Designing a minibinder against a DUF1885 family protein

A tryptophan sat in a loop at the edge of the site, beside helices bearing both hydrophobic side chains and lysines. That was our surface on the target, a DUF1885 family protein from Metabacillus arenae.

Target sequence: MASYAFIKLGEADTGFSREDLLHYIQYYKEITSKTGQQLDWGYENAAFPYDVDDVDDHLVLASKERGYYKIFLSVQQKDENEQKHTYIQVFLPEKATHGDKGKANEFCKFIAKKVKGELHLFSGKVMSFNKK

Starting binder: GEERRRRLREELKALLREGQRLVDASDARGVPLNDEQIEDWADIVVDFYIREVEDNGLPVDEEVLEALVARAEAFVAKARARYEASLLQ

Predicted complex (target, then binder):
């Protein structure tokens, strides 16, 4: 069954864009690729097993590695209480694997922390990073 | 208890940060990560290992965390040895 998680951004973050999201994903890939092979723990391509494809209205993280398929990410806006809120949606397609769900959870926590957002996980659990 | 598990997780992150700084200091071919990037990297690695343990059906208790800390200590020791060797080159 297809499922999603999302990160609700604060009102002050109305300018957050798909390009900003792409930068966070590329940053994640860069820092894990630079140093991920240095551990004797088998922390190889498993840190970021996807190729990133920007298809104008969302990002596609696609893998040819065993155990991974696809994750979709997008930036969406929704009216709530007469205010617009920006959401980052992380979508697992029906064919998503256990590996995809694990990496999606990792991306959600990482991105939510960086943007200080309110994370709504696939499980329905809510984690807030907008308090210090 | 829960407080000890929290302290072990923080110790694990601190060891990973130290090891990465040592790796960066010995790597003449790359641009090292800055402090923020090292902290982000360490958080990601901890989350990955916690997920690996949970995926194998094991609870993340004090014994598991102590084992991960020991592996991080080995990483630091290896990174320090490589860094010290690089000073002789």
């Amino acid at each position: 069954m297809a499922s999603y998680a999302f990160i609700k951004l604060g009102e002050a973050d109305t300018g957050f864009s798909r390009e900003d999201l792409l930068h966070y994903i590329q940053y994640y890939k860069e820092i894990t690729s630079k140093t991920g092979q240095q551990l004797d723990w088998g922390y190889e391509n498993a840190a970021f097993p996807y190729d990133v494809d920007d298809v104008d209205d969302h990002l596609v993280l696609a893998s040819k590695e065993r155990g991974y398929y696809k994750i979709f990410l997008s930036v969406q806006q929704k009216d709530e209480n007469e205010q617009k809120h920006t959401y980052i949606q992380v979508f697992l397609p029906e064919k998503a694997t256990h590996g995809d769900k694990g990496k999606a959870n990792e991306f959600c926590k990482f991105i939510a922390k960086k943007v200080k957002g309110e994370l709504h996980l696939f499980s329905g659990k809510v984690m807030s990073f907008n308090k210090k | 208890g829960e407080e000890r598990r929290r302290r072990l997780r923080e110790e694990l992150k601190a060891l990973l940060r130290e090891g990465q700084r040592l790796v960066d200091a010995s790597d003449a071919r790359g641009v090292p990560l800055n402090d923020e990037q090292i902290e982000d990297w360490a958080d990601i690695v901890v989350d990955f290992y916690i997920r690996e343990v949970e995926d194998n059906g094991l609870p993340v208790d004090e014994e598991v965390l102590e084992a991960l800390v020991a592996r991080a200590e080995a990483f630091v020791a290896k990174a320090r040895a490589r860094y010290e060797a690089s000073l002789l080159q």

Every structure and binding outcome here was computed, and none was measured.

The binder's second helix supplied most of the starting interface. Its W41 and I44 lay against a patch including target I31, while its E36, D40 and D43 paired with target K113 and K114. Each design was compared with the best so far, which we call the reference.

Design 1. We began with Q to R at position 20, in the binder's first helix. The predicted binding verdict: improved. Glutamine had rested against target T35, whereas arginine lay along K34. Binder D27 gained a salt bridge to K34, and D47 replaced D43 as the partner of target K113. The longer side chain may have helped settle this edge of the interface. This design became the reference.

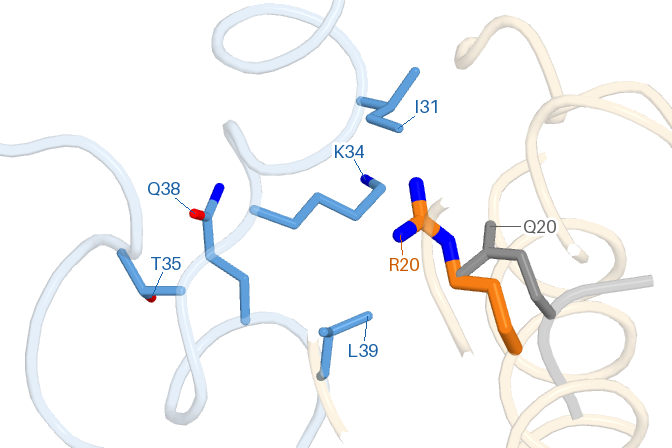
Q to R at position 20 near target K34 and T35, with the old side chain gray, the new one orange and target residues blue. Only one of the repeated predictions is pictured each time, with dashes for its possible hydrogen bonds; the text counts only contacts that most of the models share.

Design 2. The variant with D to E at position 40, in the second helix, probably bound far less strongly. Glutamate kept aspartate's hydrogen bond to target Y27 and salt bridge to K114. But binder E36 lost its own bridge to K114, and binder Q37 and W41 lost contact with target I31. The extra methylene apparently disturbed the neighbors, so aspartate stayed.

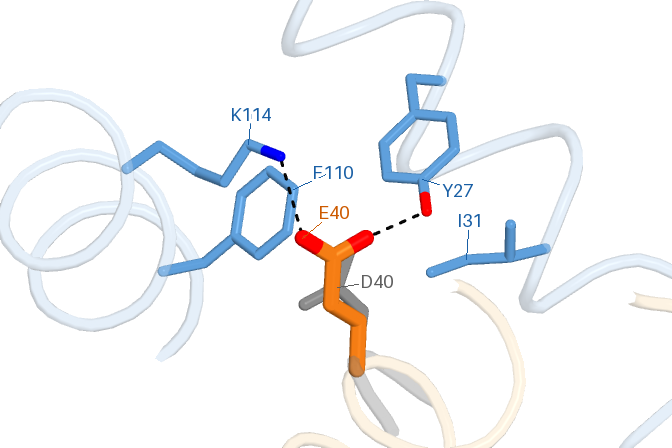
D to E at position 40, with target Y27, F110 and K114.

Design 3. D to N at position 47, in the second helix, together with R to L at position 71, in the third, was predicted to reduce affinity. Asparagine gave up the salt bridge to target K113, which passed to binder D43, and leucine lost arginine's faint contact with target W41. Binder K13 also came near the like-charged K113. Losing the acid was a plausible cause, though the mutations were not separated. Neither was kept.

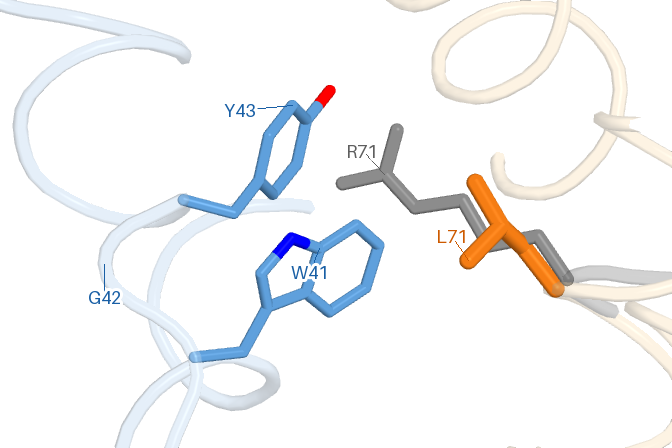
R to L at position 71, with target W41 and Y43.

Design 4. For D to Y at position 47 with K to R at position 78, in the third helix, the computed verdict was much worse binding. Tyrosine only grazed target K113, where aspartate had formed a salt bridge, and arginine lost lysine's marginal contact with target D40. The binder shifted on the target, perhaps because a bulky neutral ring suited the lysine poorly. We dropped the pair.

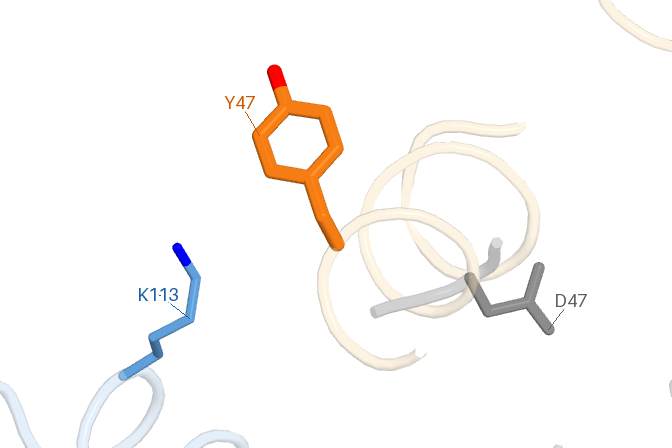
D to Y at position 47 near target K113, with the old binder laid onto the new pose.

Design 5. With F to Y at position 48, in the second helix, the binder probably bound about as strongly. Both rings lay against target Y43 and E106, so the hydroxyl seemed to be tolerated without adding anything. The reference stood.

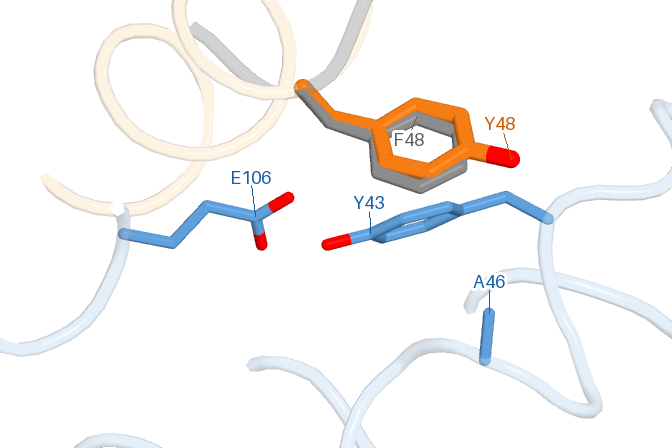
F to Y at position 48, with target Y43 and E106.

Design 6. I to T at position 44, midway along the second helix, brought a large predicted loss of affinity. Isoleucine had nestled among target Y28, I31, T32 and F110. Threonine made no lasting contact, and the binder docked differently. A smaller, polar side chain presumably could not fill that largely hydrophobic patch, and isoleucine stayed.

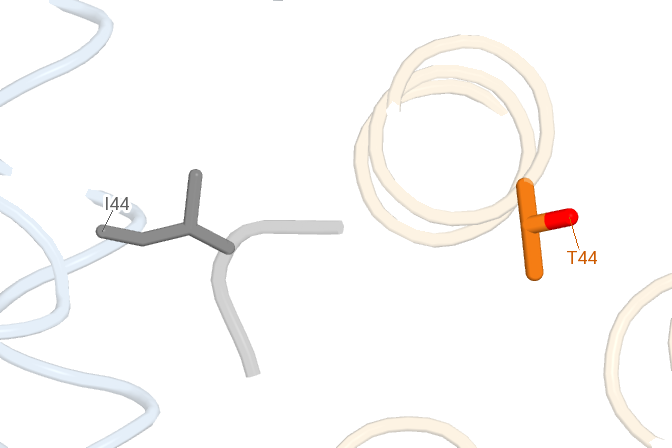
I to T at position 44, with the old binder laid onto the new pose.

Design 7. On W to Y at binder position 41, in the second helix, the modelled verdict was weaker binding. Tryptophan had covered target I31 and T32, while tyrosine touched T35 instead. Target K113 also switched from binder D47 to D43. The smaller ring likely covered the target helix less well, so we kept tryptophan.

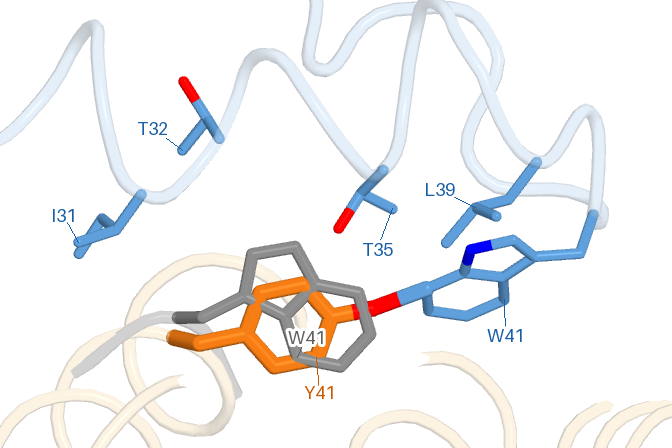
W to Y at binder position 41, with target I31, T32 and T35.

Design 8. The variant with Q to V at position 37 and I to W at position 44, both in the second helix, probably bound far more weakly. Glutamine had lain against target Y27 and I31, and isoleucine in the adjoining patch. No reliable arrangement of the complex emerged, so there were no new contacts to read. Tryptophan may have been too bulky, but it was not tested alone. Both mutations were discarded.

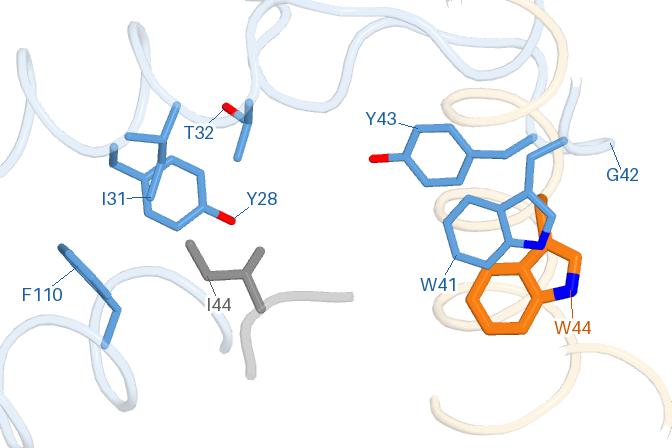
I to W at position 44, laid onto the earlier pose, with target Y28, I31, T32 and F110.

Design 9. R to F at position 20 was computed to reduce affinity sharply. The ring lay against target L39, whereas arginine had run along K34. Binder D27 lost its bridge to K34, and binder L33 left target I31. A new hydrophobic contact apparently could not make up for loosening that edge, and arginine stayed.

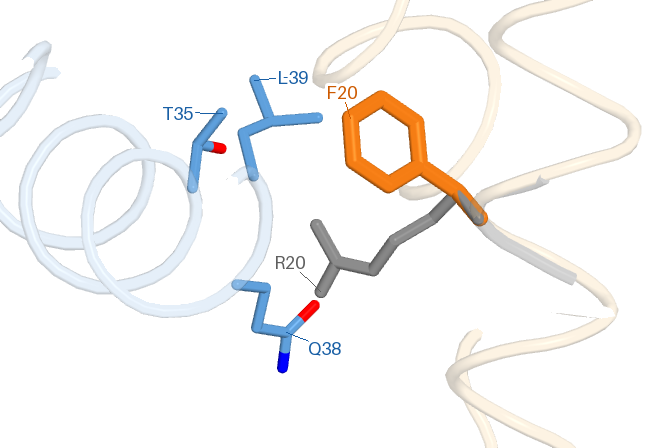
R to F at position 20 near target Q38 and L39, with the old binder laid onto the new pose.

Design 10. For D to Q at position 47, the predicted verdict was worse binding. Glutamine brushed target E106 and K109 and made no salt bridge, leaving K113 to binder D43. Binder L33 and W41 also lost target I31. This single mutation suggested that the position needed its negative charge, and the reference held.

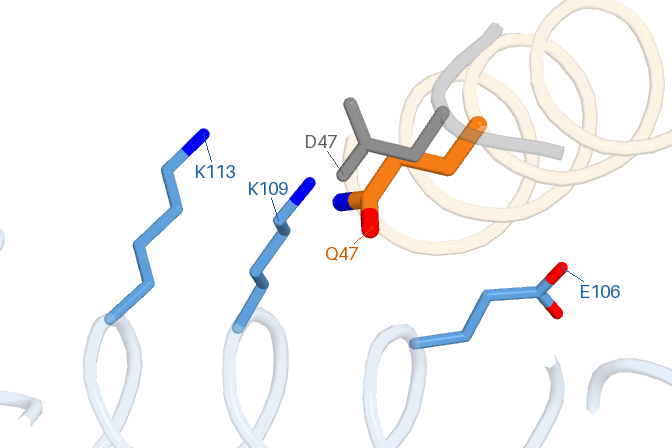
D to Q at position 47, with target E106, K109 and K113.

Design 11. Combining Q to V at position 37 with R to F at position 71 probably weakened binding. Valine kept glutamine's contacts with target Y27 and I31, and phenylalanine settled against target W41, which arginine had only skimmed. Binder L33 lost target I31, but otherwise the contacts offered little explanation. Neither mutation went forward.

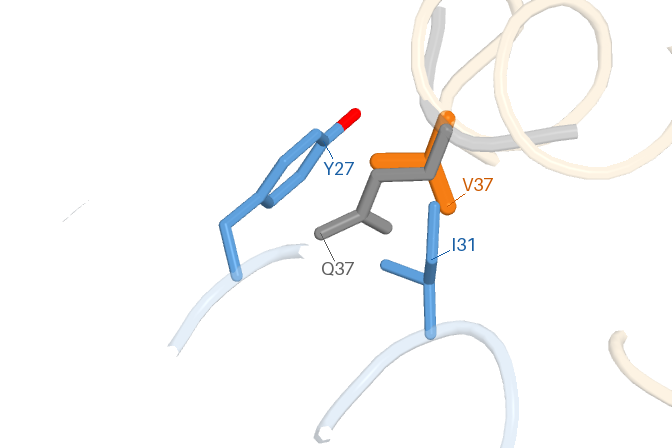
Q to V at position 37, with target Y27 and I31.

Design 12. R to Y at position 71 was expected to lower affinity greatly. Tyrosine made fuller contact with target W41, and binder R82 reached target Q38. However, the bridge from binder D27 to target K34 disappeared, and K113 again traded binder D47 for D43. Seating a ring here may have strained contacts elsewhere, so arginine remained.

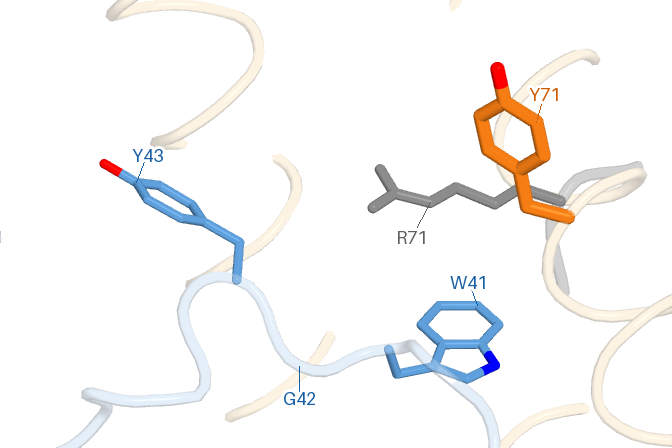
R to Y at position 71, with target W41 and Y43.

Design 13. With L to D at position 16, in the first helix, and D to I at position 55, ending the second, the computed verdict was far weaker binding. Leucine had made no stable target contact, and aspartate had just reached target H98. The variant could not be placed with confidence. A charge at position 16 might have disrupted the binder's own core, though either mutation could have been responsible. We kept neither.

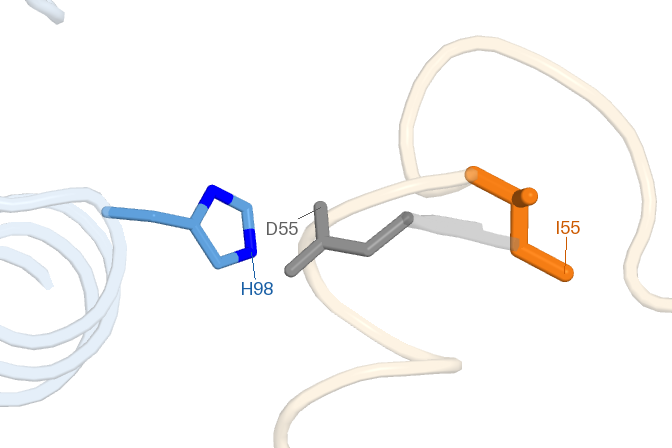
D to I at position 55, laid onto the earlier pose, with target H98.

Design 14. The variant with I to M at position 44 and F to M at position 48 probably bound about as strongly as the reference. M44 preserved isoleucine's contacts with target Y28, I31, T32 and F110. M48 exchanged target Y43 and E106 for Y28, T32, W41 and A47, while binder D27 lost its bridge to target K34. Flexible, hydrophobic methionine seemed able to fit both places, but the reference was unchanged.

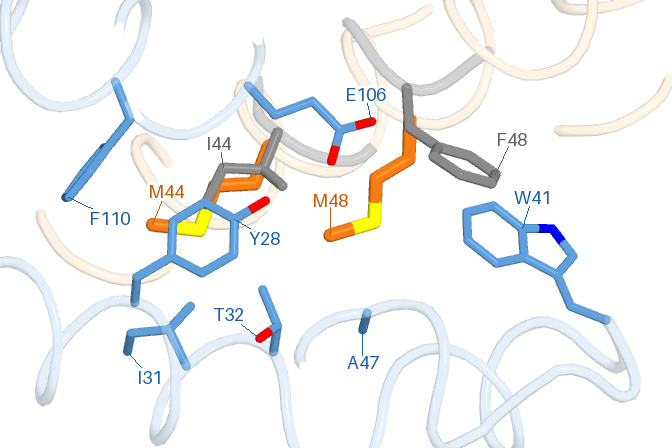
I to M at position 44 and F to M at position 48, with target Y28, T32, W41 and F110.

Design 15. A to P at position 28, in the loop after the first helix, together with D to E at position 47, was predicted to enhance affinity. Neither alanine nor proline made lasting target contact. Glutamate bridged to target K109 instead of K113, and binder D43 took up K113, so both lysines had partners. Binder R20 also gained target Q38, while binder F48 lost Y43. The longer acid may have helped, and proline may have stiffened the loop, but their effects were not separated. This became the reference.

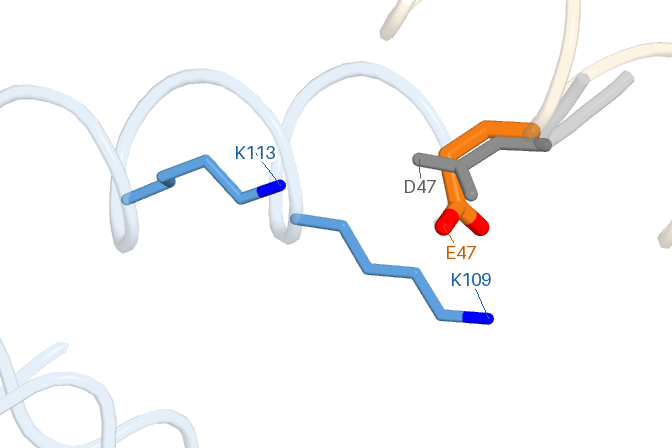
D to E at position 47, with target K109 and K113.

Design 16. For K to R at position 78 alone, the modelled verdict was steady binding. Both side chains formed a salt bridge with target D40, so either positive group appeared to serve. Lysine stayed.

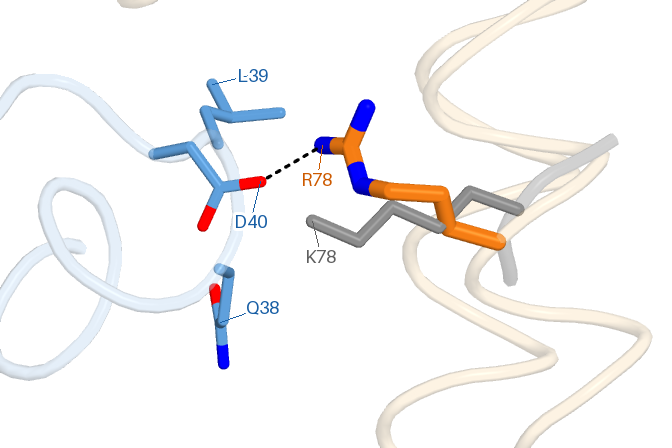
K to R at position 78, with target D40.

Design 15 was the best overall, carrying R20, P28 and E47. Its interface was modelled with confidence, and its predicted binding was far better than at the start.

Final binder: GEERRRRLREELKALLREGRRLVDASDPRGVPLNDEQIEDWADIVVEFYIREVEDNGLPVDEEVLEALVARAEAFVAKARARYEASLLQ

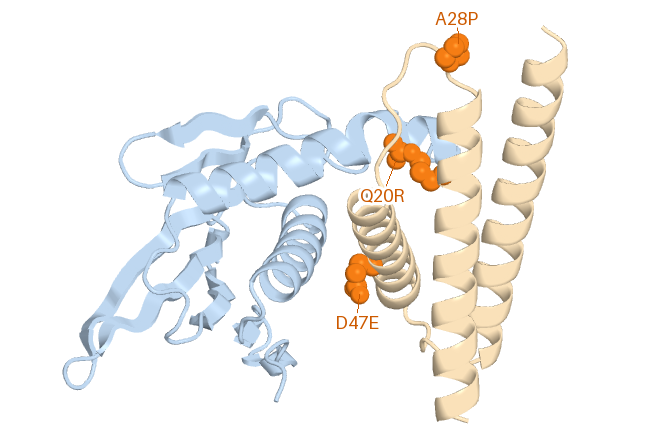
The final complex, with the target pale blue, the binder pale orange and side chains that differ from the start as orange spheres.

So what did this target want? The predictions favored a hydrophobic center on the binder's second helix. That meant tryptophan at position 41, over target I31, T32, T35 and L39, and a medium-sized nonpolar residue at 44, against target Y28 and F110. Position 48 was more forgiving, accepting tyrosine, or methionine alongside M44.

Around that center they favored acids facing the target's lysines: the short aspartate at binder position 40 for Y27 and K114, and an acid at 47, best seen as glutamate reaching K109 in the design with P28. At the edges, they favored arginine at 20 and either lysine or arginine at 78.

They argued against lengthening binder D40, neutralizing position 47, shrinking binder W41, or putting a small polar residue, and possibly a very bulky one, at 44. Aromatic rings at 20 and 71 also fared poorly in the predictions, even though they found hydrophobic partners on the target.